Designing a nanobody against a putative type VI secretion protein from Escherichia coli

The starting design was a 125-residue nanobody, modelled against a mostly helical surface of a putative type VI secretion protein from Escherichia coli.

Target sequence: MNIVECYMPVFKLISSVRVFPEEYSDYDSTRKNIINTVEEAVRNSEKMSLSDSELDAAFYAVIVMLDEAILCSELPCRKEWRDNLLQIKYFGHSTGGVEFFYKLDKVIESGSQAGWVFLLCLLLGFQR

Starting nanobody: QVQLQESGGGLVQAGGSLRLSCAASGHTSDFRAMGWFRQAPGKEREFVGAIRLISGKTSYADSVKDRFTISRDNAKNTVYLEMNNLKPEDTAVYYCAANIYYSGGVSSEENYNYWGQGTQVTVSS

Here is the predicted structure of the unmutated complex.
Amino acid sequence: MNIVECYMPVFKLISSVRVFPEEYSDYDSTRKNIINTVEEAVRNSEKMSLSDSELDAAFYAVIVMLDEAILCSELPCRKEWRDNLLQIKYFGHSTGGVEFFYKLDKVIESGSQAGWVFLLCLLLGFQR
Amino acid sequence: QVQLQESGGGLVQAGGSLRLSCAASGHTSDFRAMGWFRQAPGKEREFVGAIRLISGKTSYADSVKDRFTISRDNAKNTVYLEMNNLKPEDTAVYYCAANIYYSGGVSSEENYNYWGQGTQVTVSS
Repeated sequence: MNIVECYMPVFKLISSVRVFPEEYSDYDSTRKNIINTVEEAVRNSEKMSLSDSELDAAFYAVIVMLDEAILCSELPCRKEWRDNLLQIKYFGHSTGGVEFFYKLDKVIESGSQAGWVFLLCLLLGFQR
Repeated sequence: QVQLQESGGGLVQAGGSLRLSCAASGHTSDFRAMGWFRQAPGKEREFVGAIRLISGKTSYADSVKDRFTISRDNAKNTVYLEMNNLKPEDTAVYYCAANIYYSGGVSSEENYNYWGQGTQVTVSS
């Protein structure tokens, strides 16, 4: 199992949220579902023989992608999500596009498996 | 309010063993990692080891690797530092710390949001 496969349930869930936003109208249950799915993926990824830097980079990309995908979606609870970004929960601040691409460049230069997670996050973050 | 309380420090002979405990109270559900740091007299505080709370993965400073072990008791919200084959250079105040942000590695003290008061460990020759 590679790190992309560890995060596949997250990618499937956010795709479903974007395609069927009315099925995710309750903020509390949707947020719990998303957080539980992400944290299970983290647990699985941390069982791999990857560096802390590589694990942290993949997690960063997924969290940024999730916030972007939700805020750009037709999800009814977008306003509640905007007030409770995952980036704030996990990083204490929101991150800009420059930081995202800087981290992507570093991951690609190192040949890290996290690079595939970043690329997939870019693809899913631009799907509407 | 988050509080971290260390215990188990004391005086021990070189070659001996000691177990430190760190009990966390308050809002701890957002903790990502808990770590141990130490500060010897006249020296900067240095990383000893940490445990990632979701996975249980542990990391250690090279100077204590194979001698120290970190474990946790989820039911008691407590993290332990088992120190074996202690040496006089392990003498220090040991601090427990908790990280709530994924903003870097677990070995850098600037990534830790909450700190205990510390417990003294003294290793005599």

Residues are numbered sequentially along each chain, without an antibody numbering scheme. The binder's CDR2 faced a largely acidic patch. Its R52 lay against target E46 and formed salt bridges with E46, D52 and D56, while binder I54 rested on target E39, V42 and R43. Binder S55 packed against target E46 and hydrogen-bonded to it, and binder K57 paired with target D52 and hydrogen-bonded to the backbone of L50.

CDR3 covered a more aromatic patch, with binder Y101 on target F91 and G92. Binder Y102 lay against target F59 and F91 and shared a backbone-to-backbone hydrogen bond with Y90. In CDR1, D30 formed a salt bridge with target K89.

All structures and outcomes here were computed, and none was measured in an experiment. Each variant was built from and compared with the parent, meaning the best design up to that point.

1. The D30H/R32Q/R52L variant was built from the starting design and was predicted to be the weaker binder. It had no reliable modelled pose, so its contacts could not be read. In the parent, D30 had paired with target K89 and R52 with the acidic patch, whereas R32 had no consistent partner. Losing those charge pairs was a plausible cause, although the effects of the substitutions could not be separated.

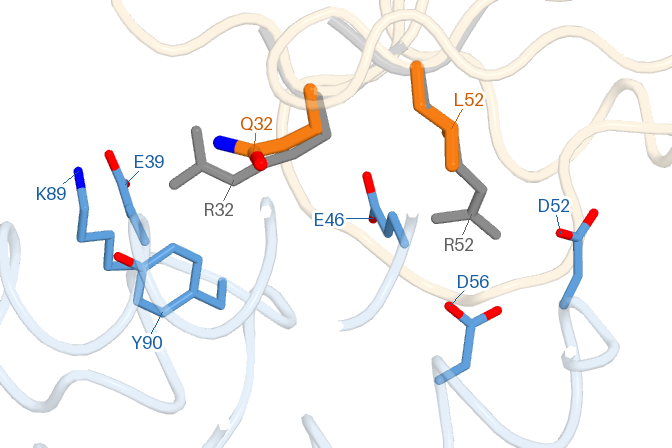
R52L and R32Q laid onto the parent's pose near target E39, E46, D52, D56, K89 and Y90, with old side chains gray, new ones orange and target residues blue. Throughout, dashed lines are the polar contacts of just the one model drawn; only those that persist from model to model count as bonds in the text.

2. R52P was evaluated next, and this binder was predicted to bind more weakly than the parent. It could not be placed on the target with confidence. Proline has neither the reach nor the charge that let arginine pair with target E46, D52 and D56, and its constrained backbone may also have distorted CDR2.

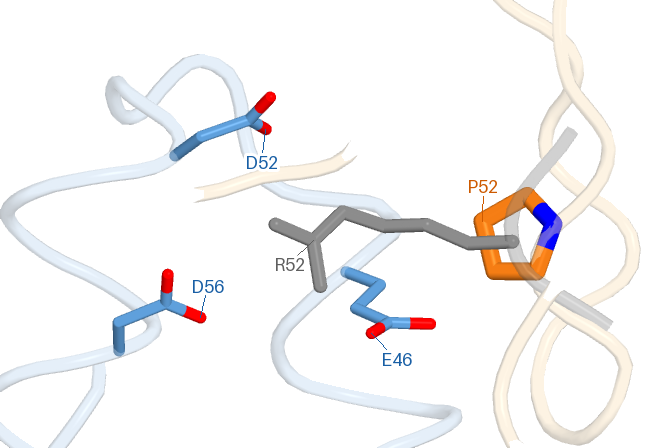
R52P in the binder, with target E46, D52 and D56.

3. R32N/I54W/S55Y in the binder was expected to lower affinity for the target. No dependable pose emerged. Binder I54 and S55 had sat directly against the target's helical stretch from E39 to E46, so large aromatic rings may have been hard to fit there. Their effects could not be distinguished from each other or from that of R32N.

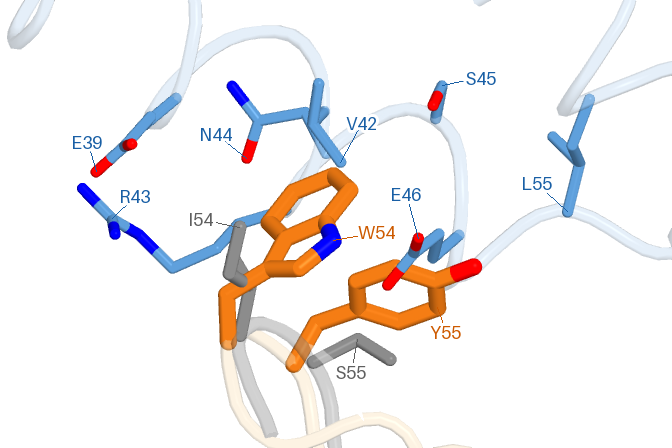
I54W and S55Y laid onto the parent's pose, with target residues including E39, V42, R43 and E46.

4. For R52Y/Y101N/Y102R, predicted binding to the target was lower. The position of the binder became uncertain. The substitutions removed both the arginine facing the acidic patch and the tyrosine rings covering target F59, F91 and G92. Either the lost charge or the lost aromatic packing could have been responsible.

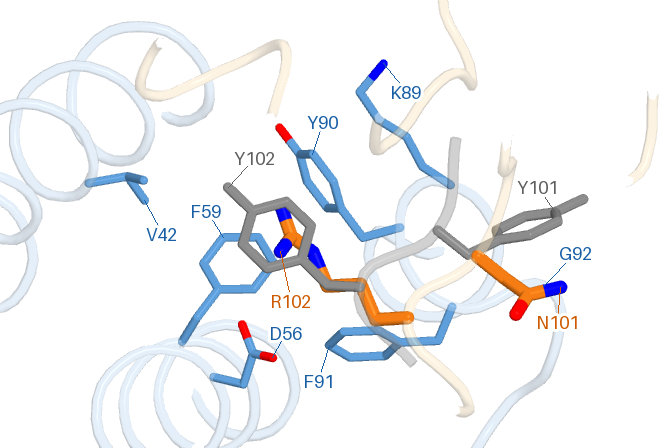
Y102R and Y101N, with target residues including F59, Y90, F91 and G92.

5. R52N was worth a look, because it was predicted to impair binding. Again there was no trustworthy pose. Asparagine is polar and far easier on a backbone than proline, but it is short and neutral and could not replace the salt bridges to target E46, D52 and D56. Together with R52P, this suggested that arginine's length and positive charge mattered in themselves.

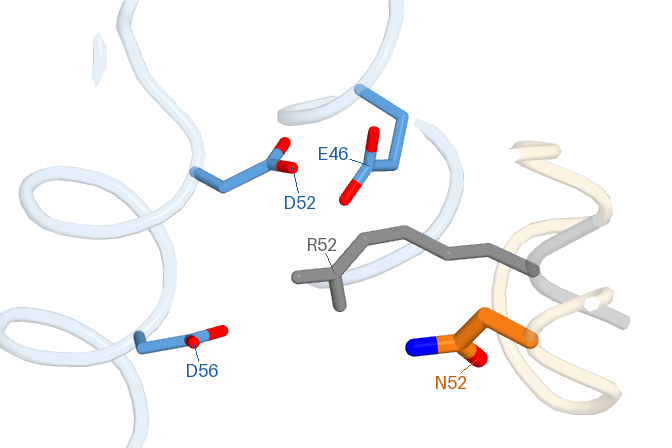
R52N beside target E46, D52 and D56.

6. With I54L engineered into the binder, the target was predicted to find it a tighter partner. Leucine kept the packing against target E39 and V42, while a backbone hydrogen bond replaced the packing against R43. Leucine is the same size as isoleucine but branches farther from the main chain, which may have let the loop settle better against the helix. I54L was carried forward.

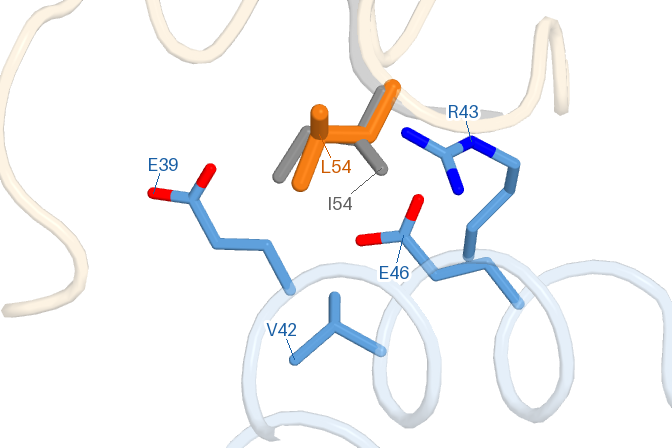
I54L with target E39, V42, R43 and E46.

7. The G104A variant was built from this new parent and was predicted to be neither clearly stronger nor weaker. Alanine, like glycine, only grazed target D56, so the added methyl group apparently found little to do. Elsewhere, binder R32 exchanged its salt bridge to target D56 for one to E39, settling against Y90 and near the like-charged K89. The parent was retained.

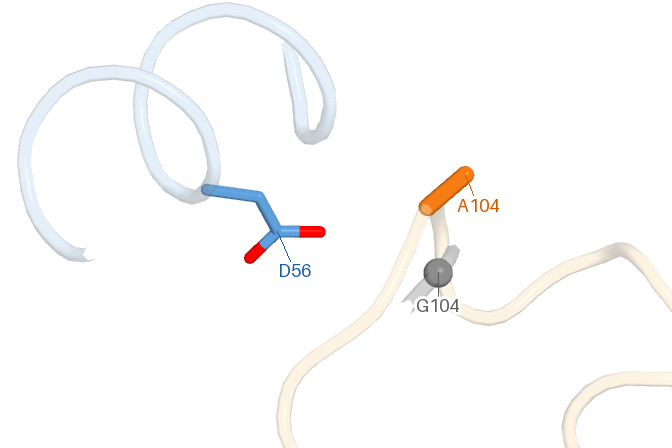
G104A beside target D56.

8. When L54K was evaluated, the binder was predicted to bind far more weakly than the parent. Lysine gave up the packing against target E39 and V42 and the backbone hydrogen bond to R43, which it now only brushed. Binder S55 also lost its packing against that arginine. Despite the glutamates nearby, the site seemed to prefer a compact nonpolar side chain, and target R43 may have repelled the new charge.

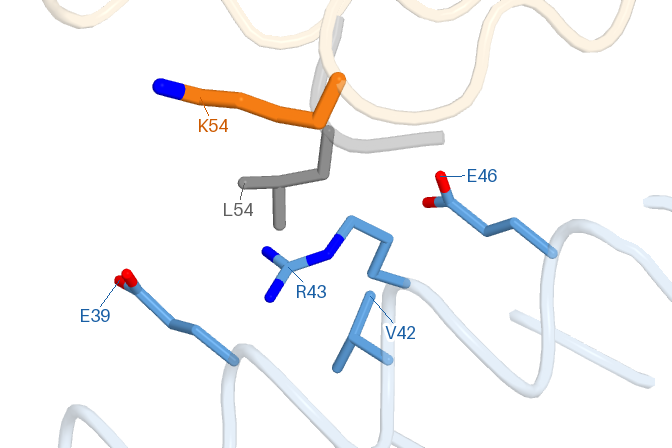
L54K with target E39, V42, R43 and E46.

9. V106A in the binder was expected to lower affinity for the target. Both valine and alanine made only glancing contact with target D52, so the local contacts did not explain the result. Binder S55 lost its packing against target R43, and binder R32 shifted just as it had with G104A, where no penalty was predicted. Valine may have helped indirectly by supporting the shape of CDR3.

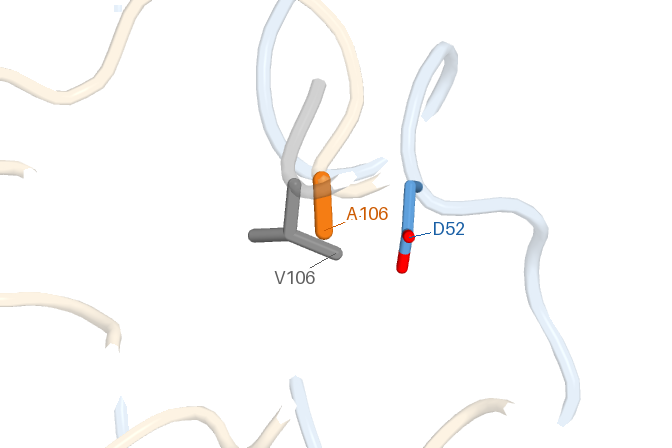
V106A beside target D52.

10. For S55I, computed binding to the target was much lower. No reliable pose remained. Serine had fitted against target R43 and E46 and hydrogen-bonded to the glutamate. Isoleucine removed the hydroxyl and added branched, nonpolar bulk, so both a lost hydrogen bond and crowding were likely costs.

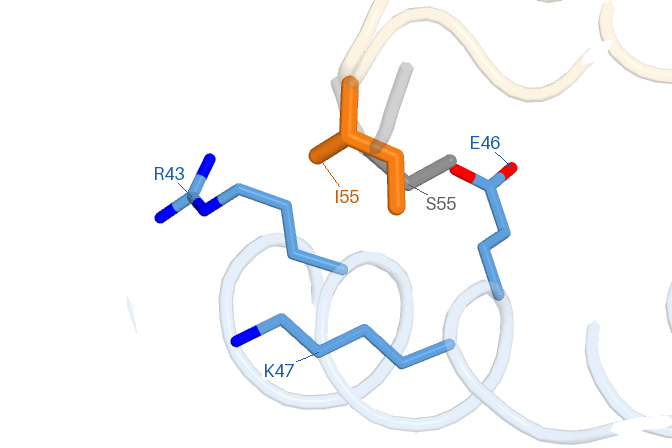
S55I with target R43, E46 and K47.

11. M34T/G104A/G105H was worth a look, because it was predicted to improve binding. Both glycines had merely skimmed target D56. Now binder A104 packed against target D52 and L55 and made a backbone hydrogen bond to D56, while binder H105 lay against target D52 and S53 and also hydrogen-bonded to D56. Binder position 34 had no consistent target contact before or after.

Elsewhere, binder R32 again moved toward target E39, K89 and Y90. Both it and binder R52 lost their salt bridges to target D56, and binder K57 lost its hydrogen bond to target L50. The new CDR3 contacts presumably outweighed these losses. Since G104A alone had changed little, the gain appeared to need at least one of its companions, neither of which was tested singly. All three substitutions were carried forward.

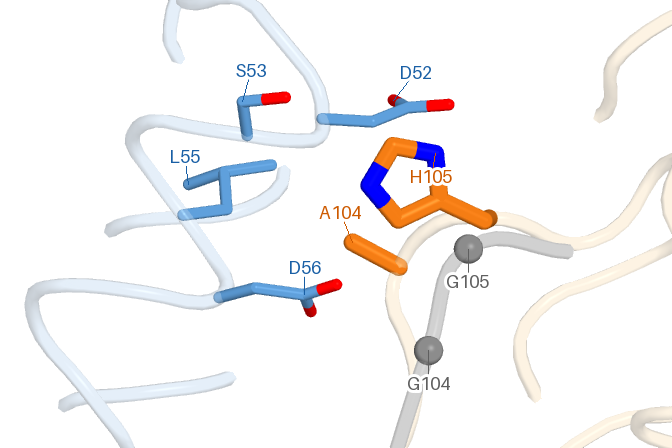
G105H and G104A with target D52, S53, L55 and D56.

12. Once R32F was engineered into that parent, the target was expected to find it a tighter partner. Arginine had formed a salt bridge with target E39 and rested on Y90, but it had also held a positive charge close to K89. Phenylalanine kept the Y90 contact and dropped both charge interactions. Aromatic packing and relief from repulsion were apparently worth more than the salt bridge. R32F joined the parent.

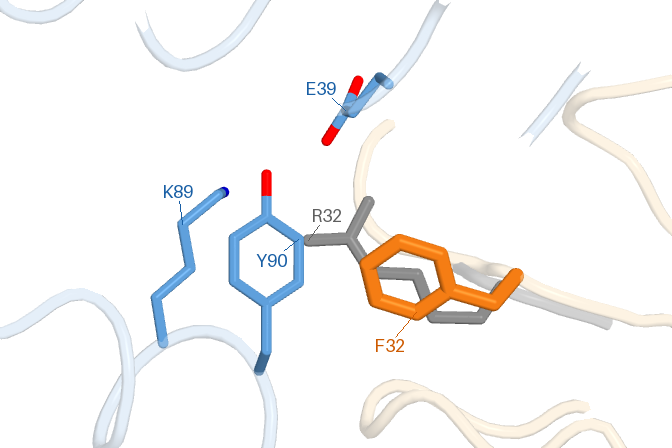
R32F with target E39, K89 and Y90.

13. The R52L/Y101K/S103E variant was built from the updated parent and was predicted to be by far the weaker binder. Its pose could not be established. Binder R52 had engaged target E46 and D52, binder Y101 had covered target Y90, F91 and G92, and binder S103 had lightly touched target D56. A lost salt bridge, a lost ring and a new negative charge beside an aspartate could each have contributed.

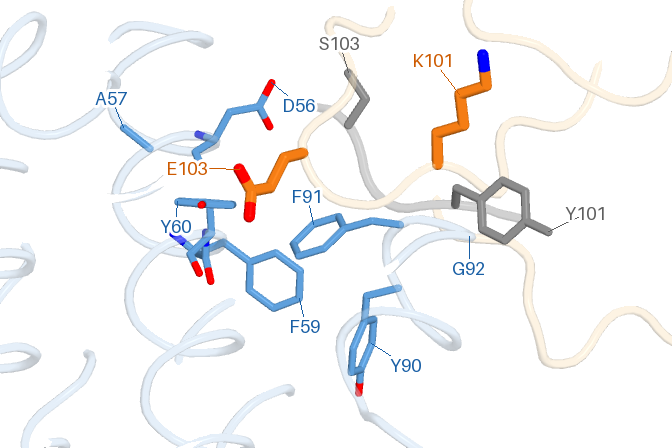
Y101K and S103E laid onto the parent's pose, with target residues including D56, F59, Y90, F91 and G92.

14. On evaluation, R52G/H105Y/S108R was predicted to bind more weakly than the parent. Glycine lost arginine's contacts with target E46 and D52. Binder Y105 packed against target D52, S53 and D56, but hydrogen-bonded to the S53 backbone instead of D56, which gained a hydrogen bond from binder S103. Binder position 108 remained without a steady partner. In CDR2, L54 lost its hydrogen bond to target R43 and S55 its packing against target K47. A loosened CDR2 fitted the earlier results at position 52, although this variant did not isolate the cause.

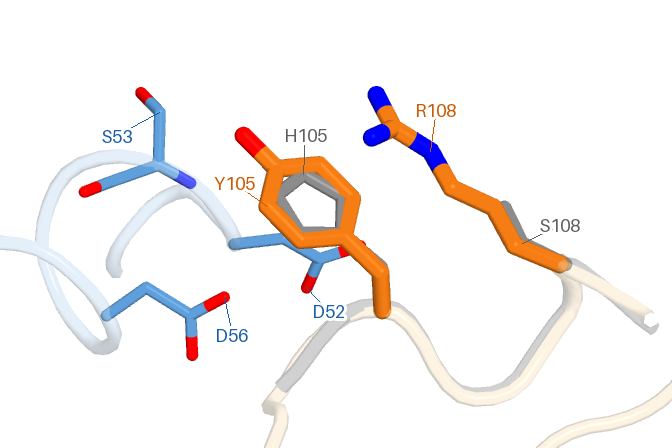
H105Y and S108R with target D52, S53 and D56.

15. Y102E in the binder was expected to lower affinity sharply. The complex could no longer be modelled with confidence. In the parent, the tyrosine lay against target V42 and F59, hydrogen-bonded to E46 and paired its backbone with that of Y90. Glutamate probably failed to cover the nonpolar surface while also bringing a negative charge near target E46.

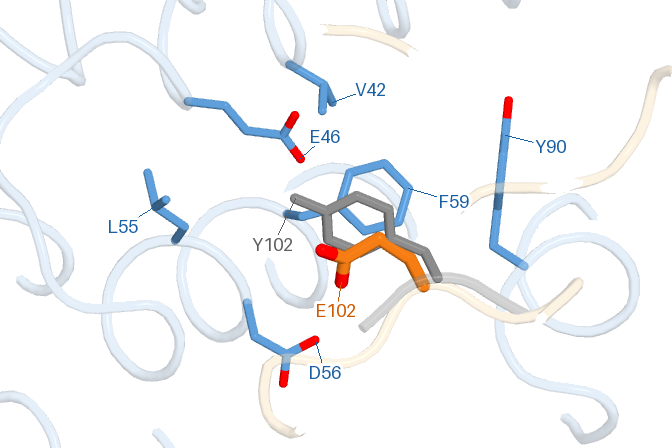
Y102E with target V42, E46, L55, D56, F59 and Y90.

16. For S55T/I100F/Y101F, predicted binding was far lower. Binder F101 kept tyrosine's packing against target Y90, F91 and G92, and binder position 100 still made only marginal contact with target K89. Binder T55, however, retained just its packing against target E46, losing the hydrogen bond and the contacts with R43 and K47. Binder L54 also lost its hydrogen bond to target R43, and binder A104 its packing against target L55. The contacts pointed toward S55T, which shares with S55I a branch close to the backbone, but the other substitutions could not be excluded.

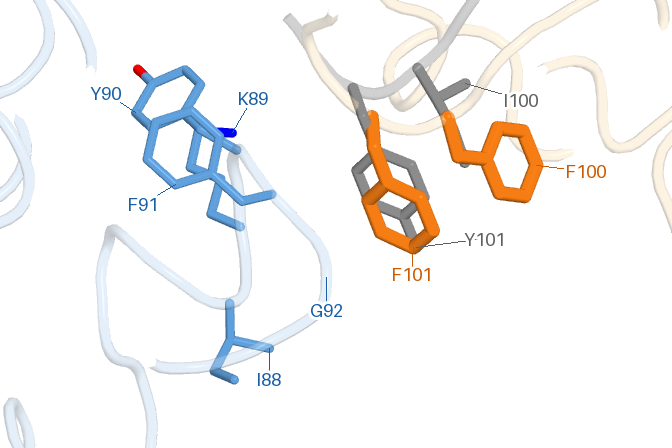
Y101F and I100F with target I88, K89, Y90, F91 and G92.

17. F32Y/Y102Q/S103A merited a look, because it was predicted to impair binding severely. No dependable pose was found. Binder F32 had rested on target Y90, and binder S103 had scarcely reached target D56. Removing the Y102 ring from target V42 and F59 seemed the likeliest cause, given Y102E, though Y102Q was not tested alone.

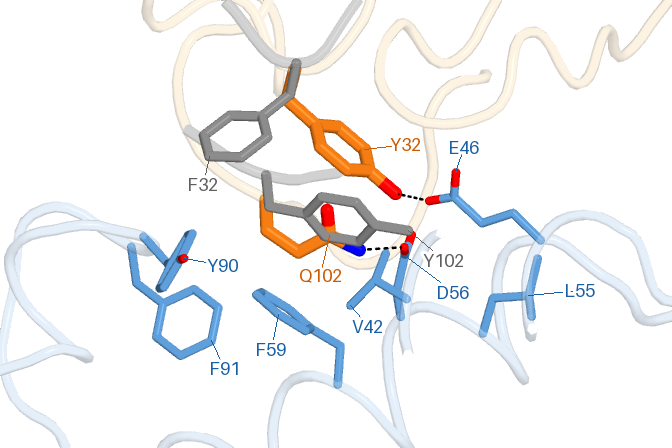
Y102Q and F32Y with target residues including V42, E46, F59 and Y90.

The best design overall was variant 12, which carried R32F/M34T/I54L/G104A/G105H. It was predicted to bind far better than the starting nanobody, and its interface was modelled with confidence.

Final nanobody: QVQLQESGGGLVQAGGSLRLSCAASGHTSDFFATGWFRQAPGKEREFVGAIRLLSGKTSYADSVKDRFTISRDNAKNTVYLEMNNLKPEDTAVYYCAANIYYSAHVSSEENYNYWGQGTQVTVSS

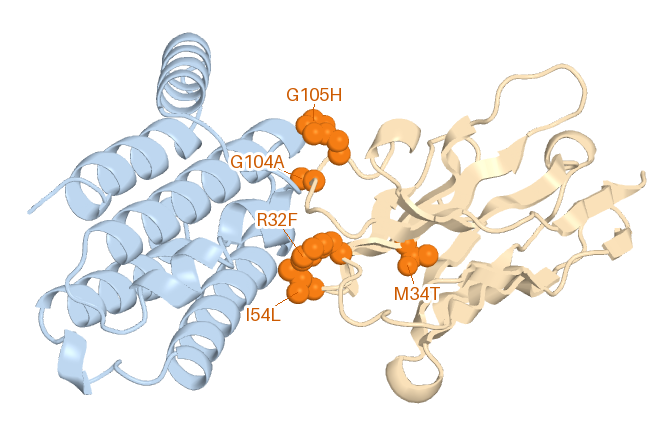
The whole final complex, with the target pale blue, the binder pale orange and the side chains that differ from the start as orange spheres.

Along the target's helical stretch from E39 to K47, the predictions favored a closely fitting CDR2. That meant a long, positive arginine at binder position 52 to lie on target E46 and pair with D52, a nonpolar leucine at 54 against target E39 and V42, and a small serine at 55 to hydrogen-bond to target E46. Binder K57, which ended up hydrogen-bonded to the backbone of that glutamate, was never varied.

Over target F59, Y90 and F91, they favored aromatic rings at binder positions 32, 101 and 102. Single substitutions supported F32 and Y102, whereas Y101 was only ever changed in combination. Beside target D52 to D56, they favored alanine at binder position 104 and histidine at 105, which supplied packing and hydrogen bonds as part of a set that included M34T.

The predictions argued against shorter, neutral replacements at binder position 52, lysine at 54, branched or bulky side chains at 55, glutamate at 102 and trimming V106 to alanine. Although much of this target surface is acidic, they favored positive charge only in particular places, and elsewhere preferred close packing and well-placed hydrogen bonds.